Researcher: The target is a methyltransferase: MEEHNFKKGDFVQFSYRHDHATKLVGSIINILTNTIVVDISNSEDLSHIEPRQVVRINNCKKVTMA

The starting nanobody, numbered sequentially like the target, is: QVQLQESGGGLVQPGGSLRLSCAASGFTFINLRDSWVRQAPGEGREWVSSISVSTGRTYYADSVKGRFTIARDNVKNTLYLLMDSLKSDDTAVYYCAKERRVSGSSPVFLYWGQGTQVTVSS

The predicted pose of the binder on its target:
């Protein structure tokens, strides 16, 4: 049984595509069955990276807020 | 797992200089800024300076412009703060942090270091 406690607004980190050295951080916009939609936009221009990423839940980690 | 460790703090006289370092273990976060935030005794945290990981653009609080320089070594994944013309008002614990900033929103600071003490006294 898969278990997750993700909710909208949570911050998550995940690898950008298949580059395990490069990570993105974003906030969850929507939660689907096995995937989440994450907003990774920022005030800088990331012109070659889609601002909304669809990521498998198993490939994400929650970011703890200090 | 991300860990941040500051170093380079110390005791200096007014007008002196210090270089702070922040070593980051692990990954590069391409949509974040690297930031310095300081906290003086009995006060809240005060943002000092940031650098965009993706563009290299730098940002400074008015209180430190012209005296402090932020820089990043992408190969070493290390953040620096060069502090010149130090004043007693610069006395604080200096933290590095990762910053997410979205246009039109307040920044969120993530992945804090443990801090390094800077003391400026005559």
């Amino acid at each position: 049984m898969e278990e997750h406690n993700f909710k909208k607004g949570d911050f998550v980190q995940f690898s950008y595509r298949h580059d395990h050295a490069t990570k993105l951080v974003g906030s969850i916009i929507n939660i689907l069955t096995n995937t989440i939609v994450v907003d990774i936009s920022n005030s800088e221009d990331l012109s070659h990276i889609e601002p909304r990423q669809v990521v498998r839940i198993n490939n994400c980690k929650k970011v703890t807020m200090a | 797992q991300v860990q941040l460790q500051e170093s380079g703090g110390g005791l200096v006289q007014p007008g002196g200089s210090l270089r702070l370092s922040c070593a980051a273990s692990g990954f590069t976060f391409i949509n974040l800024r690297d930031s310095w935030v300081r906290q003086a005794p009995g006060e809240g945290r005060e943002w000092v300076s940031s650098i965009s990981v993706s563009t290299g653009r730098t940002y400074y609080a008015d209180s430190v412009k012209g005296r402090f320089t932020i820089a990043r070594d992408n190969v070493k994944n290390t953040l620096y703060l060069l502090m010149d013309s130090l004043k007693s008002d610069d006395t604080a614990v200096y933290y590095c942090a990762k910053e997410r900033r979205v246009s039109g929103s307040s920044p969120v600071f993530l992945y804090w270091g443990q801090g390094t003490q800077v003391t400026v006294s005559s």

Modeller: All structures and binding outcomes here are predictions, with no measurements behind them.

Researcher: What comes of lysine in place of the binder's Ile30 and phenylalanine in place of Asn31, in CDR1?

Modeller: Predicted affinity falls sharply, so the starting design remains the parent, the one we build on. Ile30 touched target Thr22, Leu24 and Ile49, while Asn31 hydrogen-bonded to the target backbone at Val25 and Ile40. Phenylalanine's side chain cannot make those bonds, but the variant has no reliable pose to inspect.

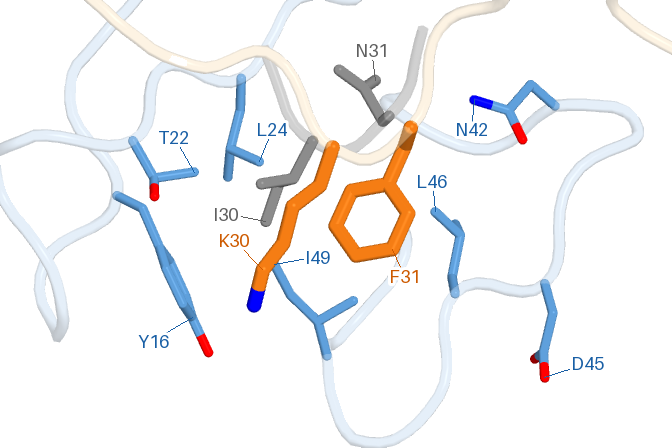
Lys30 and Phe31 (orange) replace the old side chains (gray) near target Thr22, Leu24 and Ile49 (blue). The close-ups each come from a single predicted structure, whose polar contacts are dashed; only those that persist from model to model count as bonds in the text.

Researcher: And tyrosine in place of Arg33, with lysine in place of Arg57?

Modeller: Predicted affinity rises, and both changes enter the parent. In CDR1, Tyr33 trades a salt bridge with target Glu44 for a hydrogen bond and rests against target Asn42. In CDR2, Lys57 only grazes Glu44, but Ser52 and Thr55 gain hydrogen bonds to it, suggesting a better fit to this polar loop.

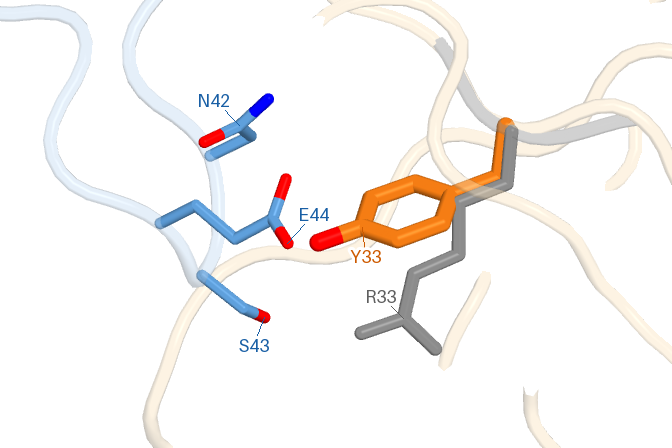
Tyrosine replaces Arg33 beside target Asn42, Ser43 and Glu44.

Researcher: Leucine in place of Ile30 and tyrosine in place of Val108?

Modeller: Predicted affinity is essentially unchanged, and the parent stays. Leu30 loses target Leu24, and CDR3's Tyr108 loses target Met65, but both retain their other hydrophobic contacts, which may suffice.

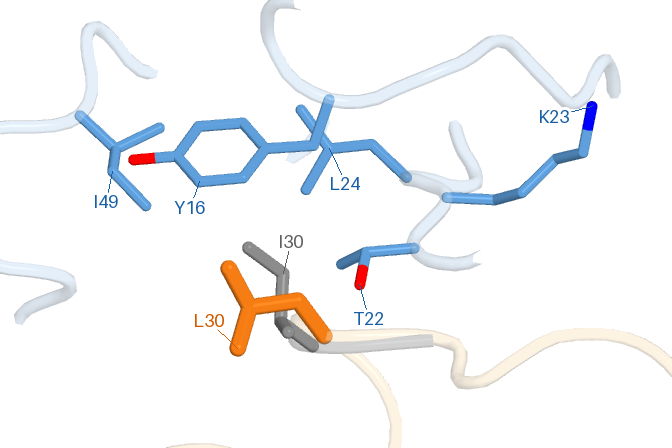
Leucine replaces Ile30 near target Tyr16, Leu24 and Ile49.

Researcher: Within CDR3, what about tyrosine in place of Arg100 and isoleucine in place of Leu110?

Modeller: The predicted effect is negative, so neither is kept. Tyr100 preserves hydrogen bonds to the target backbone at Asp39 and Ser41 but, being uncharged, forfeits the Asp39 salt bridge. Ile110 loses target Phe11. Either loss could matter.

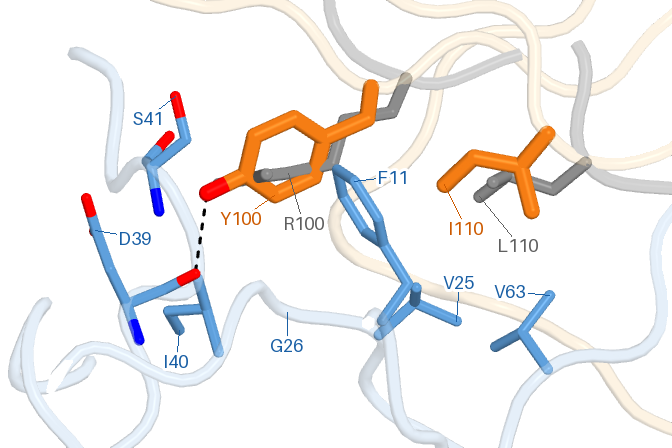
Tyr100 and Ile110 replace arginine and leucine near target Phe11, Val25 and Asp39.

Researcher: Tyrosine in place of Phe27, methionine in place of Val108 and phenylalanine in place of Leu110?

Modeller: This round has a positive predicted effect and supplies the new parent. Positions 27 and 108 keep their partners. Phe110 holds target Phe11, Val25, Val63 and Met65 and adds Thr64, while binder Phe109 and Trp112 gain hydrogen bonds to target Ala66's backbone. The larger side chains may fill this hydrophobic patch better.

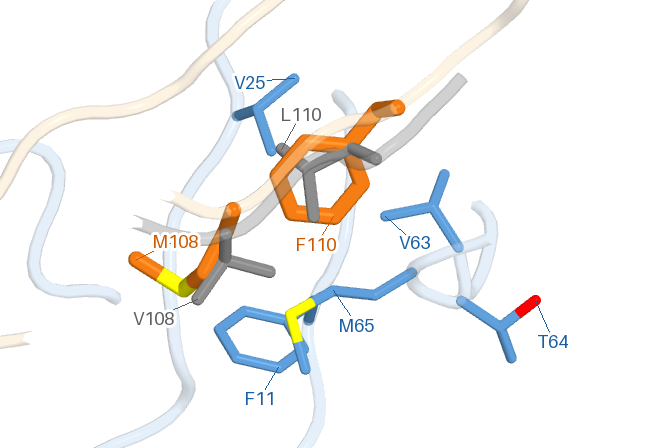
Phe110 and Met108 replace leucine and valine beside target Phe11, Val63 and Met65.

Researcher: What about threonine in place of Tyr27, isoleucine in place of Leu32 and leucine in place of Phe110?

Modeller: Predicted affinity falls steeply, and the parent stands. Thr27 loses target His20 and Ala21, Ile32 loosens its contact with target Val25, and Leu110 retains only Val25. Removing the aromatic rings probably leaves both patches poorly covered.

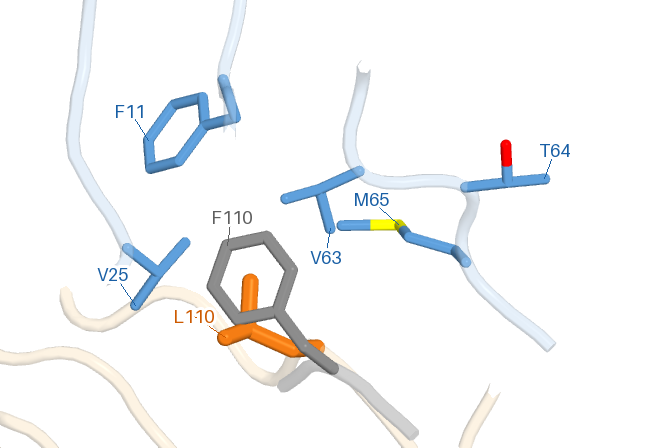
Leucine replaces Phe110 near target Phe11, Val25 and Met65.

Researcher: Lysine in place of Ser54, arginine in place of Thr55 and leucine in place of Val102?

Modeller: Predicted affinity rises, and all three carry forward. In CDR2, Lys54 lies against target Leu46 and Ile49, where serine hardly reached. Threonine contacted only target Glu44, whereas Arg55 also forms a salt bridge with Asp45 and a hydrogen bond with Ser47. Leu102 gains target Asn42. Long, positive side chains plausibly suit this acidic loop, though no change is tested alone.

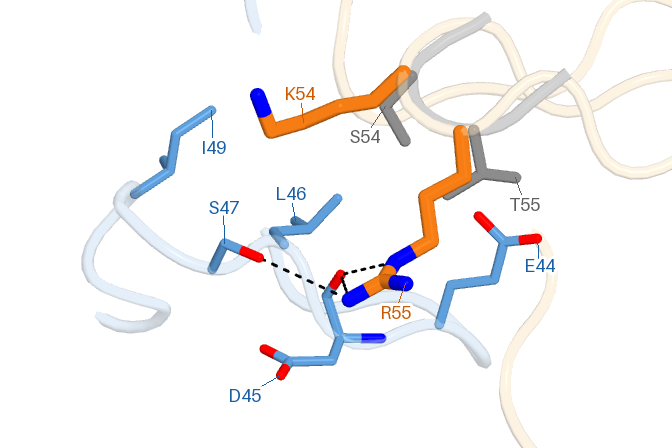
Lys54 and Arg55 replace serine and threonine beside target Asp45, Leu46 and Ile49.

Researcher: Arginine in place of Tyr33, with tyrosine in place of Phe110?

Modeller: The predicted effect is strongly negative, so both are dropped. Arg33 regains the salt bridge to target Glu44 but loses Asn42. Tyr110 loses target Thr64, and its hydroxyl may suit the hydrophobic patch poorly.

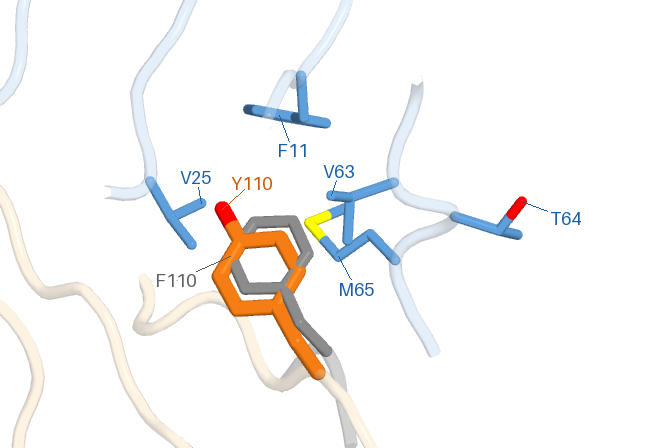
Tyrosine replaces Phe110 near target Phe11, Val63 and Thr64.

Researcher: How about tyrosine in place of Asn31, alanine in place of Tyr33 and tryptophan in place of Phe109?

Modeller: Predicted affinity falls far below that of the parent, which stays. No dependable pose emerges, so I can only suspect the loss of Asn31's hydrogen bonds or Tyr33's contacts with the target loop.

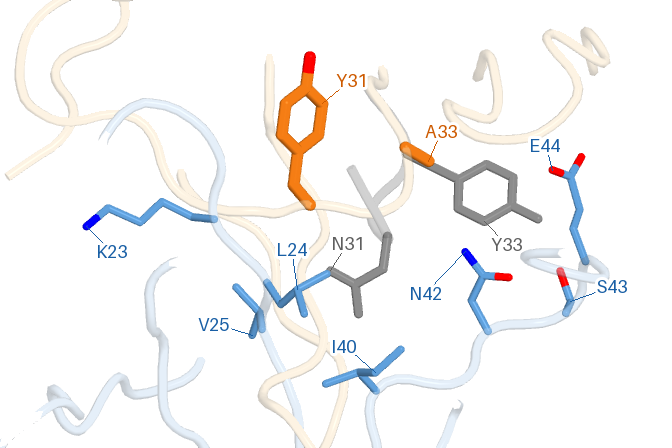
Tyr31 and Ala33 replace asparagine and tyrosine, overlaid on the parent's pose near target Val25, Ile40 and Glu44.

Researcher: Arginine in place of Tyr59 and isoleucine in place of Phe110?

Modeller: A large fall in predicted affinity leaves the parent unchanged. Position 59, in CDR2, has no lasting contact either way. Ile110 loses target Val63 and Thr64, and binder Phe109 loses its backbone bond to target Ala66, making position 110 the likelier cause.

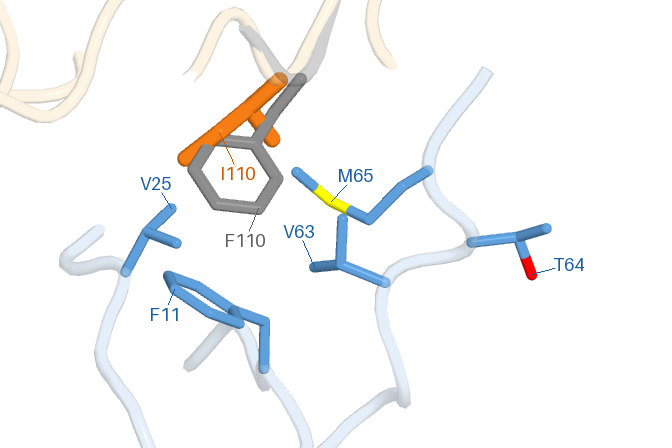
Isoleucine replaces Phe110 near target Val63, Thr64 and Met65.

Researcher: And histidine in place of Tyr33, with asparagine in place of Arg100?

Modeller: Predicted affinity falls heavily, and neither is retained. His33 merely brushes target Asn42 and Glu44. Asn100, shorter and neutral, loses arginine's bonds to target Ser27, Asp39 and Ser41.

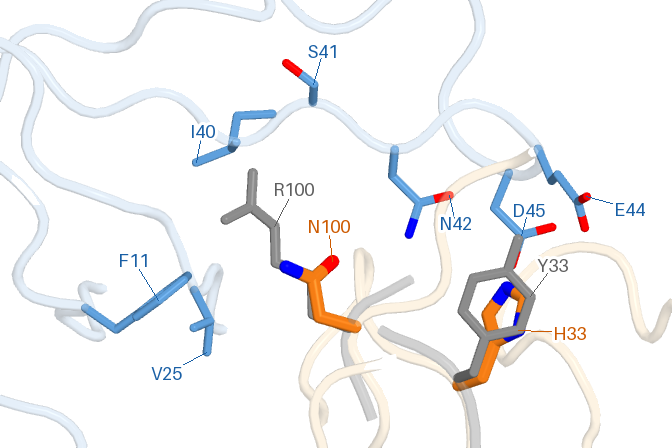
Asn100 and His33 replace arginine and tyrosine near target Ser41, Asn42 and Glu44.

Researcher: Lysine in place of Tyr59, serine in place of Arg100 and isoleucine in place of Tyr111?

Modeller: The parent stays, as the predicted effect is very negative. Ser100 hydrogen-bonds to target Asn42 instead of making arginine's network, and Ile111 lacks tyrosine's hydrogen bond to target Gln13. Position 59 still has no stable partner.

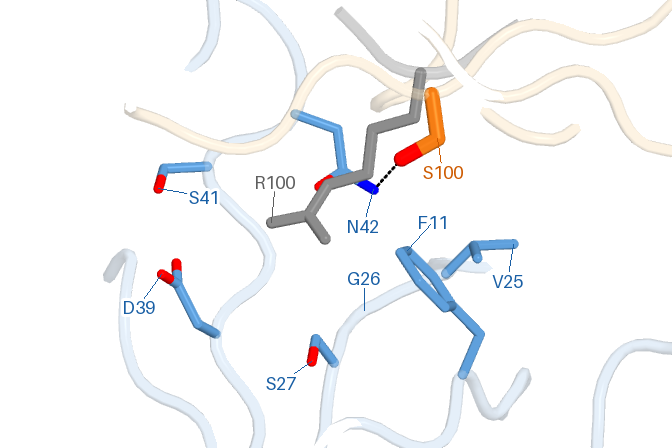
Serine replaces Arg100 near target Ser27, Asp39 and Asn42.

Researcher: What of phenylalanine in place of Tyr27, tyrosine in place of Phe29 and leucine in place of Asn31?

Modeller: Predicted affinity falls sharply, so none is adopted. The variant cannot be placed reliably. Phe29 lay against target Gln13, Lys23 and Val25, where a hydroxyl might interfere, and leucine approximates asparagine's size without its hydrogen-bonding amide.

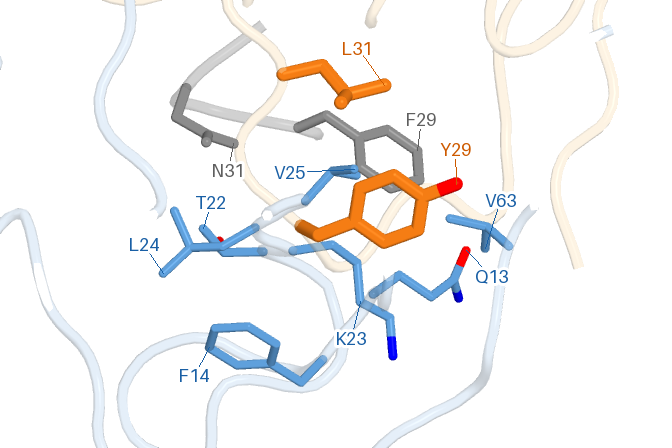
Leu31 and Tyr29 replace asparagine and phenylalanine, overlaid on the parent's pose near target Gln13, Lys23 and Val25.

Researcher: Phenylalanine in place of Tyr33, proline in place of Arg100 and arginine in place of Met108?

Modeller: This round's predicted effect is strongly negative, and the parent holds. Phe33 lacks the hydrogen bond that the parent's tyrosine makes to target Ser43. Pro100 exchanges the polar network for contact with target Met65, and Arg108 loses target Phe11 while bringing charge to a hydrophobic surface.

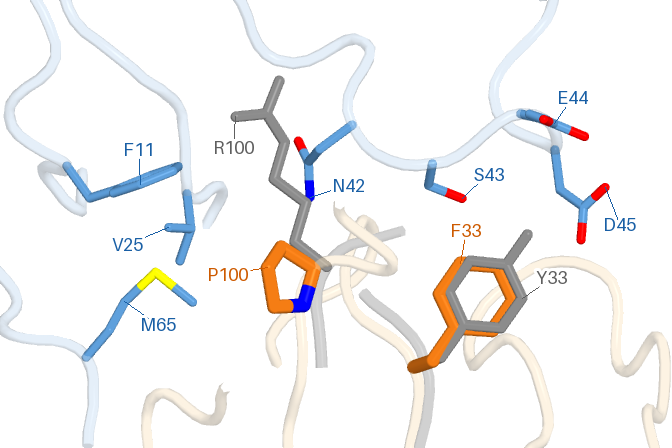
Pro100 and Phe33 replace arginine and tyrosine near target Ser43, Glu44 and Met65.

Researcher: Tyrosine in place of Arg100, with valine in place of Leu102?

Modeller: Predicted affinity falls a long way, so both are discarded. Tyr100 settles against target Phe11, Val25 and Asn42, apparently a poor substitute for arginine's polar bonds. The shorter Val102 scarcely reaches Asn42.

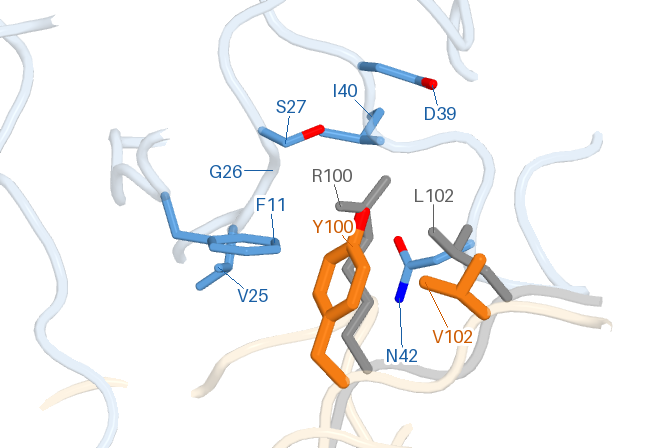
Tyr100 and Val102 replace arginine and leucine near target Phe11, Asp39 and Asn42.

Researcher: Arginine in place of Tyr33, valine in place of Leu102 and isoleucine in place of Phe110?

Modeller: The predicted effect is large and negative, and the parent remains. Positions 33 and 102 lose their close contact with target Asn42, and Ile110 keeps only target Met65. Arg33's salt bridge to target Glu44 seems insufficient compensation.

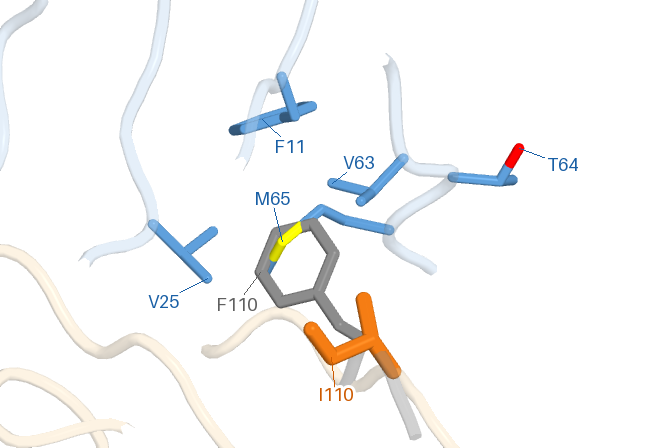
Isoleucine replaces Phe110 near target Phe11, Val25 and Met65.

Researcher: Which design is best overall?

Modeller: The parent from round seven: QVQLQESGGGLVQPGGSLRLSCAASGYTFINLYDSWVRQAPGEGREWVSSISVKRGKTYYADSVKGRFTIARDNVKNTLYLLMDSLKSDDTAVYYCAKERRLSGSSPMFFYWGQGTQVTVSS

It carries Tyr27, Tyr33, Lys54, Arg55, Lys57, Leu102, Met108 and Phe110. Its predicted affinity is far above the starting design's, with moderate confidence in the modelled interface.

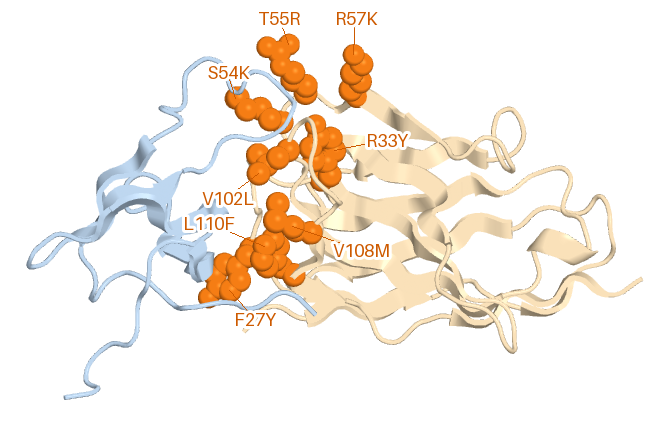
The final complex shows the target in pale blue, the binder in pale orange and the changed side chains as orange spheres.

Researcher: What does this target want from a binder?

Modeller: The predictions favor a CDR1 whose Thr28 and Ile30 pair with the target backbone around Lys23, with an aromatic residue at 27, an aliphatic one at 30, asparagine at 31 for hydrogen bonding, and tyrosine at 33. In CDR2, they favor long, positive side chains at 54 and 55 along the target's acidic loop. In CDR3, they favor Arg100 against target Asp39, leucine at 102, and Met108 and Phe110 on the patch around target Phe11 and Met65.

Because the changes came in groups, individual roles are inferences. Still, the predictions argue against replacing binder Asn31 with hydrophobic or aromatic residues, removing Arg100's charge and reach, giving up Tyr33, or making Phe110 smaller or more polar.